# Reading substitutions in a minibinder against a lipocalin-like protein

The target is a lipocalin-like domain-containing protein from Bacteroidota, possibly just one domain of it.

Target sequence: MKQILITTFCTLLYSAGFCQSITGSWKRVSTTLEYTDGKKEDLQKTMEKGLPCTAGTTYIFKANGTHYTQSPAGCEIVDKMSKAVWKLEGNRLTVTTSTDKKLNTGGTVYTLSFRANTVTMVHVYTEAENKETNTRVKKITIVYQRV

Starting minibinder: MKLFENIDERLLKAIPEILEKLAEHKDDPAEKVVEKLREVRKKYGVKEPPEIALIFASLYFAPSYSLREFKRKYSYLK

Co-folded model of the target and the binder:
Amino acid sequence: MKQILITTFCTLLYSAGFCQSITGSWKRVSTTLEYTDGKKEDLQKTMEKGLPCTAGTTYIFKANGTHYTQSPAGCEIVDKMSKAVWKLEGNRLTVTTSTDKKLNTGGTVYTLSFRANTVTMVHVYTEAENKETNTRVKKITIVYQRV
Amino acid sequence: MKLFENIDERLLKAIPEILEKLAEHKDDPAEKVVEKLREVRKKYGVKEPPEIALIFASLYFAPSYSLREFKRKYSYLK
Repeated sequence: MKQILITTFCTLLYSAGFCQSITGSWKRVSTTLEYTDGKKEDLQKTMEKGLPCTAGTTYIFKANGTHYTQSPAGCEIVDKMSKAVWKLEGNRLTVTTSTDKKLNTGGTVYTLSFRANTVTMVHVYTEAENKETNTRVKKITIVYQRV
Repeated sequence: MKLFENIDERLLKAIPEILEKLAEHKDDPAEKVVEKLREVRKKYGVKEPPEIALIFASLYFAPSYSLREFKRKYSYLK
């Protein structure tokens, strides 16, 4: 009985993020690239220098499976481009924007880890993905803090 | 090697217009988007190669877009 209820409850709530608590409003506090040579860069401050209004952007994940941002004046373009749907299976978040097959062919999968009021989203590029993108980025780590 | 350790201020100043062109032309043929980005990079004197500028720009649209999606679009049409 208890195991059946727990499994059913988590299954019903995975897409809504209740079991993993992705739903709600978040602020991005870091964006770190790790390169194939092992070196790392946190680009959050540099990104805010390029577009300062992004320091105020709120990242929203709704229980109905939608994702969007709300930004201060000057970042309307970020909000326009950020509209997406999300699906959470265990700790694997898939975020998918357009249905245009030429632009978006399956979304991006992040591995989530939650700690207190933060979530860490990680995507690790394989060697095959790196060849496809012709980049030296091995991993991206994005840290959000609940608002 | 860090890709962005010494980002030139010219790339940073170009970012708002780069993002605008990516968003404005997201449904246009990739050749048009590439040409618009080249015009912006020339206007601001951006020294970084186009692929480096695209990696950096894609971070503003994460987690909704990724580097893979942008590179696929432009690589597809070369």

All structures and binding effects here are model predictions, and experiments might show something different.

## 1. L12Y+L22N+Y60D

L12Y+L22N+Y60D is predicted to impair binding severely, leaving no reliable pose. In helix 1 of the parent sequence (the best binder so far), Leu12 rests on target Gly50 and Leu22 grazes target Met81. Tyr60, in helix 3, hydrogen-bonds to the target's Met47 backbone and packs against Met47, Leu51 and Thr54. A short, charged aspartate probably suits that greasy patch poorly, though any of the substitutions could contribute.

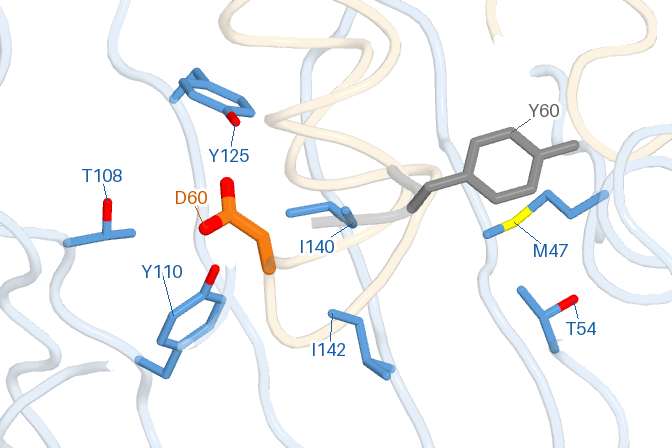
Y60D overlaid on the parent pose near target Met47 and Thr54, with the old side chain gray, the new one orange and target residues blue. These views use one predicted model apiece and draw its polar contacts as dashes; the text follows the consensus of the predictions, so the two can differ.

## 2. L3P+L12I+I15Y

With L3P+L12I+I15Y, predicted affinity decreases sharply. In the binder's N-terminal loop, Pro3 keeps the contact with target Tyr35 but loses the backbone hydrogen bond to target Glu41, perhaps because proline has no amide hydrogen. On helix 1, Ile12 shifts from target Gly50 to Lys49, and Tyr15 only brushes Gly50, where Ile15 sits snugly. Both regions loosen, so the blame cannot be assigned.

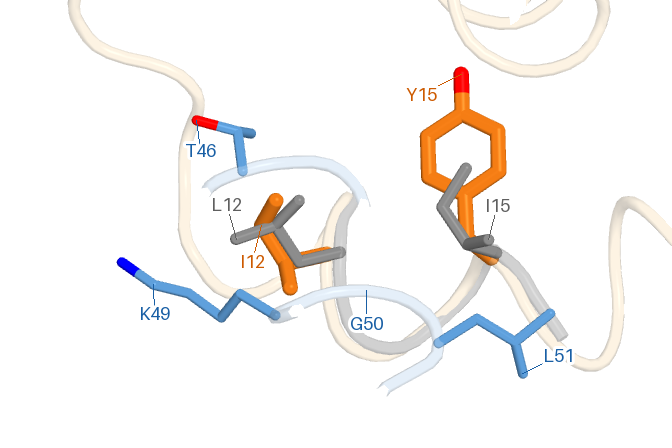
L12I and I15Y beside target Thr46, Lys49, Gly50 and Leu51.

## 3. P63L

P63L alone is computed to be highly unfavorable, and no dependable binding pose remains. Binder Pro63 lies in the loop after helix 3, against target Tyr59 and Tyr110. Leucine is also hydrophobic, so the site likely needs proline's compact ring or the restraint it puts on the backbone.

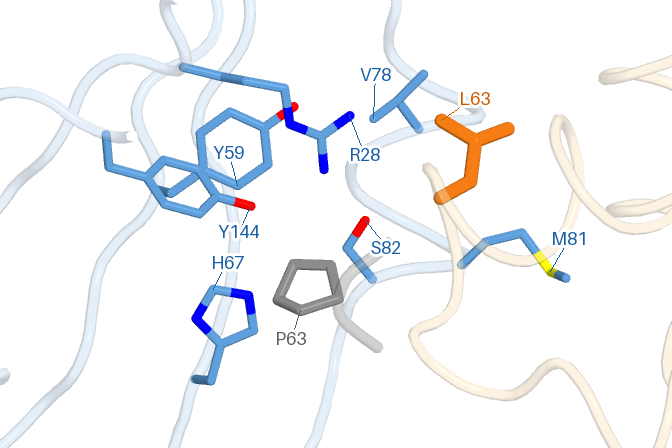
P63L superimposed on the parent pose, near target Arg28, Tyr59 and His67.

## 4. L3M+F4I+F70Y

For L3M+F4I+F70Y, computed binding is essentially unchanged. Binder Met3 keeps target Tyr35 and also reaches Arg136. Ile4 covers target Leu33 and Leu43 as phenylalanine does, but without the backbone hydrogen bond to Glu41. In helix 4, Tyr70 gives up a marginal touch on target Met81. The N-terminal loop seems to accept different hydrophobic side chains, and the parent sequence stays.

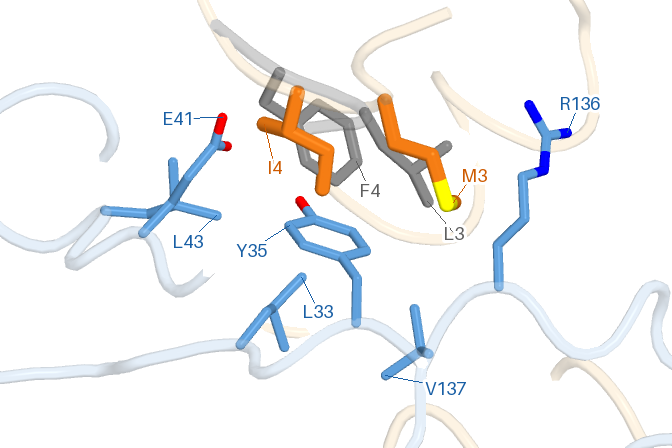
F4I and L3M with target Leu33, Tyr35, Leu43 and Arg136.

## 5. E20A

E20A leaves predicted affinity about where it is. Glu20 on helix 1 hardly reaches target Ile77, whereas alanine packs against it, and binder Asp27 gains a salt bridge to target Lys102. A methyl group suits a nonpolar neighbor, but these additions apparently count for little, and the substitution is not kept.

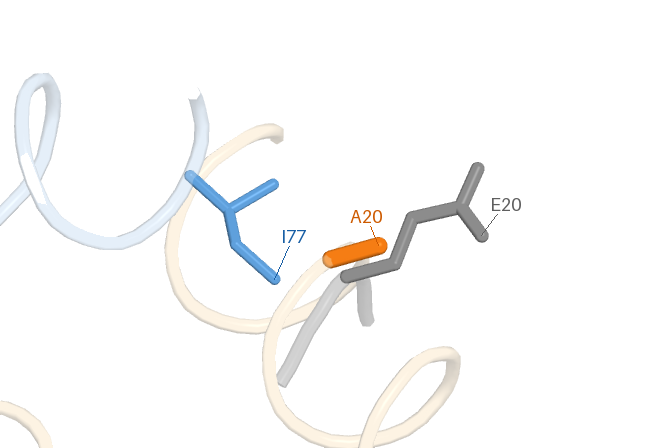
E20A next to target Ile77.

## 6. L3I+P63K+K73M

Computed binding goes down steeply for L3I+P63K+K73M, which finds no convincing pose. In the parent sequence, Leu3 contacts target Tyr35, and Lys73 on helix 4 contacts target Leu103. P63K is the main suspect: it puts a flexible, charged chain where proline meets the target's tyrosines, and replacing that proline is already enough to lose the pose in mutant 3.

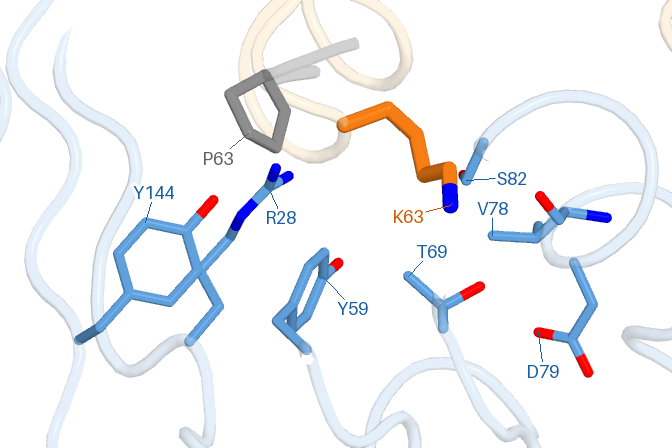
P63K placed on the parent pose, near target Arg28, Tyr59 and Ser82.

## 7. E5K+Y60N+Y65H

E5K+Y60N+Y65H scores far below the parent sequence in the prediction, again without a trustworthy pose. Binder Glu5 holds target Glu41 through a backbone hydrogen bond, and the loop residue Tyr65 lies against target Met81, Thr97 and Leu103. Both tyrosines become smaller and more polar, which plausibly costs packing. Asparagine is neutral, so if position 60 is responsible here and in mutant 1, charge is not the whole explanation.

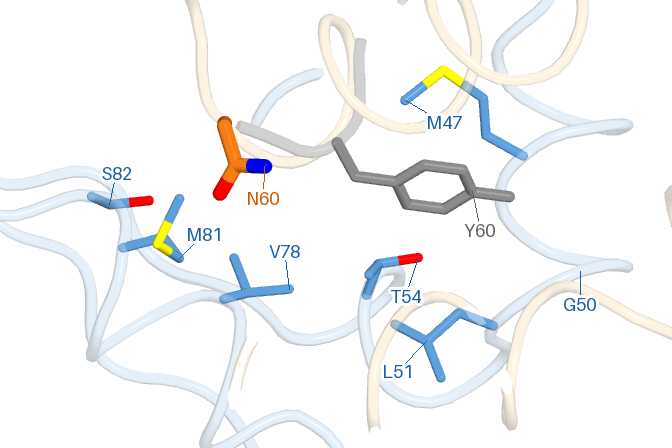
Y60N overlaid on the parent pose, with target Met47, Leu51 and Thr54.

## 8. K2H+Y60M+A62Q

K2H+Y60M+A62Q is computed to be unfavorable, though it keeps a pose. Binder Met60 still packs against target Met47 and Leu51 but loses the Thr54 contact and tyrosine's hydrogen bond. His2 drops its contact with target Glu41, while Gln62 preserves the backbone hydrogen bond to target Arg28. Nearby, binder Leu59 slips off target Thr31 and Leu33. A hydrophobic residue may partly replace Tyr60, although no mutant tests that position alone.

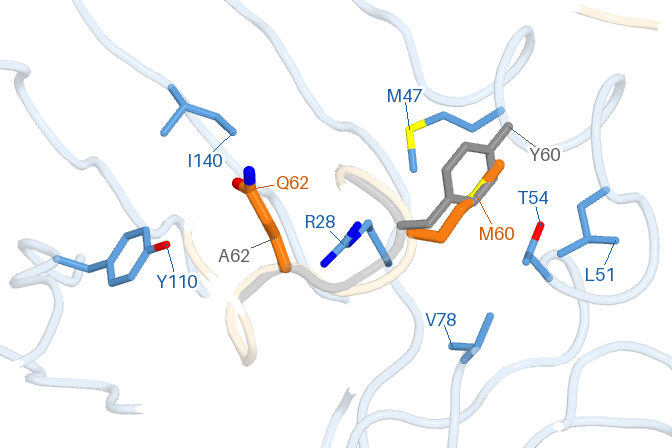
Y60M and A62Q among target Arg28, Met47, Leu51 and Thr54.

## 9. K2G+L3I+L67I

Predicted affinity increases with K2G+L3I+L67I, and this mutant becomes the parent sequence. On helix 4, Ile67 trades leucine's contact with target Thr135 for Tyr125 and Val137, more hydrophobic partners that may suit it better. Ile3 retains both the packing on target Tyr35 and the backbone hydrogen bond to Glu41. Gly2 gives up most of lysine's contacts, which suggests they are dispensable. The gain belongs to the combination, since none of these is tested singly.

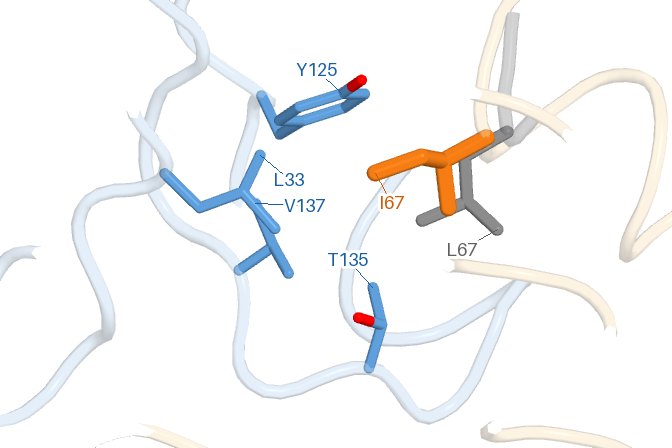
L67I with target Leu33, Tyr125, Thr135 and Val137.

## 10. A23V

A23V makes no real difference to computed binding. Ala23 on helix 1 already touches target Ile77 and Met81, and the larger valine adds Lys80. Extra nonpolar surface here seems to be accommodated without being rewarded, so alanine stays.

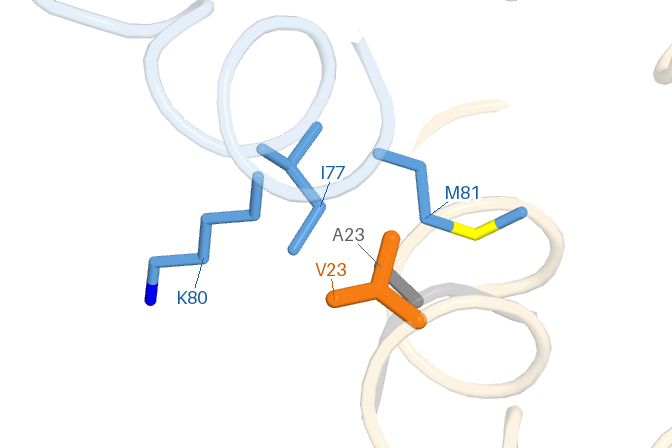
A23V facing target Ile77, Lys80 and Met81.

## 11. A23W

The much bulkier A23W also scores level with the parent sequence in the prediction. Tryptophan meets the same target residues as valine. Binder Tyr65 gains hydrogen bonds to target Thr97 and Thr99, while binder Lys26 leaves target Met81 and Pro63 leaves target Tyr59. Position 23 appears roomy, with gains and losses perhaps cancelling, and the substitution is not adopted.

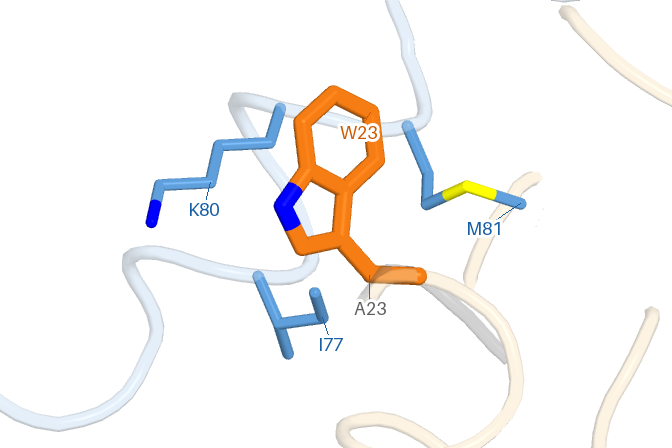
A23W beside target Ile77, Lys80 and Met81.

## 12. P16A+L19I+P29A

P16A+L19I+P29A is predicted to impair binding greatly. On helix 1, Ala16 loses proline's packing against target Leu51, and Ile19 loses leucine's light touch on Leu51 and Ile77. Loop position 29 has no stable target contact either way. Binder Leu12 also leaves target Gly50, and Ile3 leaves target Tyr35. Helix 1 may be seated less well, or losing the prolines may alter the binder's own shape.

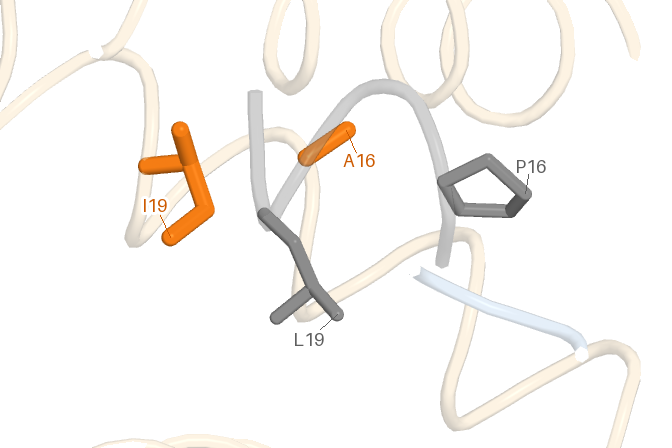
P16A and L19I, with the parent binder laid onto the new pose and no target residue near enough to draw.

## 13. L12E

Computed binding goes down with L12E. Leu12 in the current parent sequence packs against target Lys49 and Gly50. Glutamate forms a salt bridge with Lys49 but loses Gly50, and so does binder Ile15. Glycine leaves the target helix's backbone exposed for close packing, which is probably worth more than a surface ion pair. Ile12 also loses Gly50 in mutant 2, so shape may matter along with hydrophobicity.

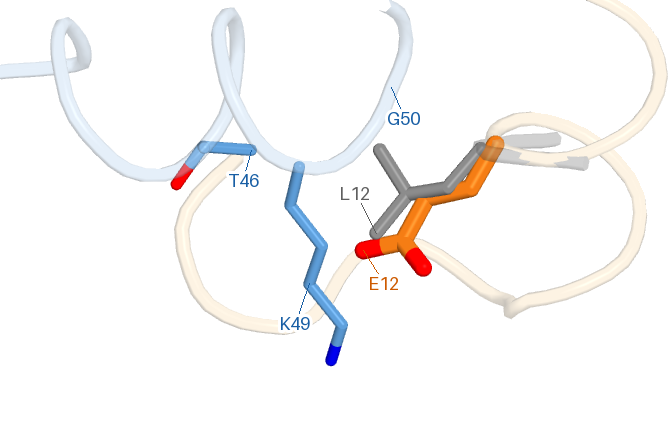
L12E near target Thr46, Lys49 and Gly50.

## 14. R41F

R41F is computed to be favorable and is carried forward. This binder position is in helix 2, where neither arginine nor phenylalanine makes lasting contact with the target. The only interface change is that binder Glu20 stops touching target Ile77, so the contacts do not explain the gain. An effect on the binder's own fold is possible.

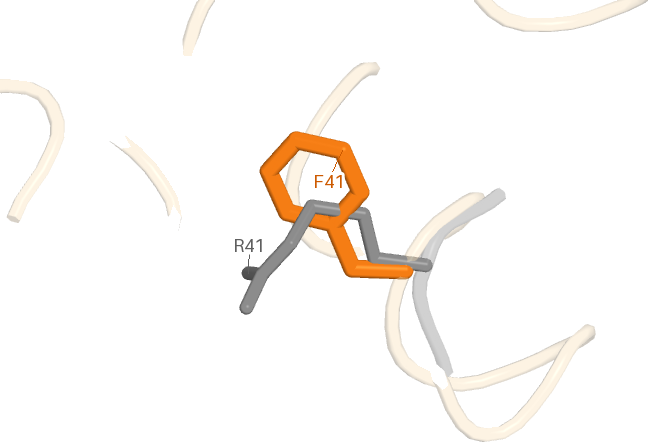
R41F, with no target residue close enough to be shown.

## 15. L11F+A23V+F56H

Predicted affinity decreases for L11F+A23V+F56H. Position 11 on helix 1 stays clear of the target, and Val23 again adds target Lys80. On helix 3, His56 keeps phenylalanine's contacts with target Thr46 and Met47, but its more polar ring may fit them less well. Binder Phe4 also loses target Leu33. Since A23V alone is neutral in mutant 10, suspicion falls on the other substitutions.

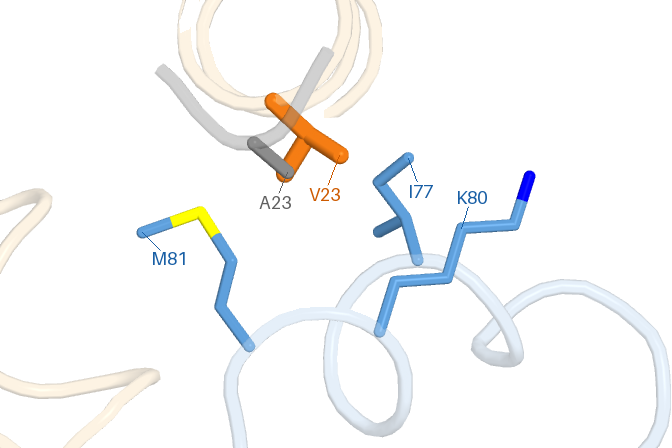
A23V with target Ile77, Lys80 and Met81.

## 16. A23V+I52K+F56H

A23V+I52K+F56H is predicted to impair binding. Val23 behaves as before, and position 52 in helix 3 has no persistent target contact as isoleucine or lysine. This time His56 loses its hold on the target, while binder Ile55 and Lys71 both leave target Thr135. Histidine at 56 is common to this mutant and the previous one, making it a likely but unproven cause.

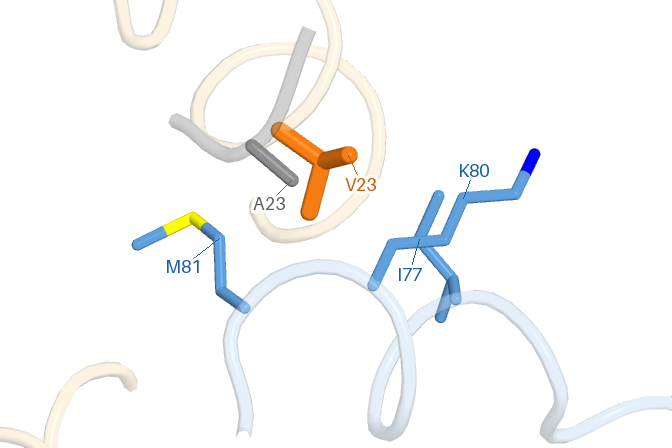
A23V alongside target Ile77, Lys80 and Met81.

## The best design and what the target wants

The best design is mutant 14, which carries K2G+L3I+L67I+R41F. It has a confidently modelled interface and higher predicted affinity than the starting binder.

Final sequence: MGIFENIDERLLKAIPEILEKLAEHKDDPAEKVVEKLREVFKKYGVKEPPEIALIFASLYFAPSYSIREFKRKYSYLK

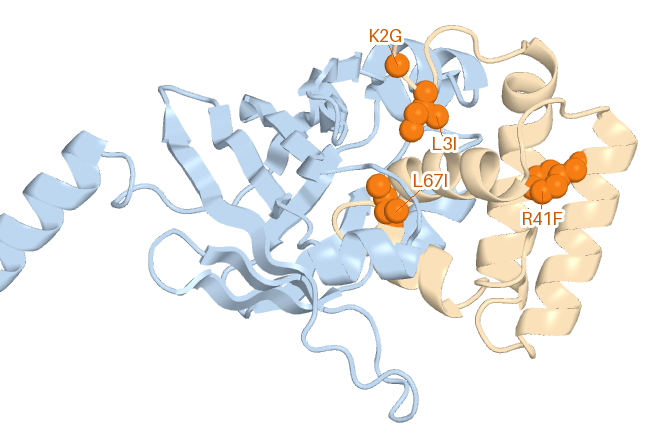
The final complex, with the target pale blue, the binder pale orange and side chains that differ from the start as orange spheres.

The predictions favor a largely hydrophobic interface built around helix 3 and the loop after it. The clearest requirement is binder Pro63, against target Tyr59 and Tyr110. They also favor Tyr60, which offers both a ring and a hydrogen bond at target Met47, and Phe56 beside it, though those substitutions always come with others. Binder Leu59, Phe61, Ser64 and the salt bridges from Arg68 and Arg72 to target Glu129 and Glu132 persist in the final model but are never varied.

Around that center, the predictions favor Leu12, Ile15 and Pro16 lying close against target Gly50 and Leu51. They suit hydrophobic side chains at binder positions 3 and 4, facing target Tyr35, Leu33 and Leu43, and isoleucine at 67, facing target Tyr125 and Val137. Phenylalanine at binder position 41 helps without touching the target, while the substitutions tried at 20 and 23 change little.

By these predictions, the things to avoid are replacing Pro63, putting small or polar residues in place of the binder's interface aromatics, and trading close packing on target Gly50 for a salt bridge.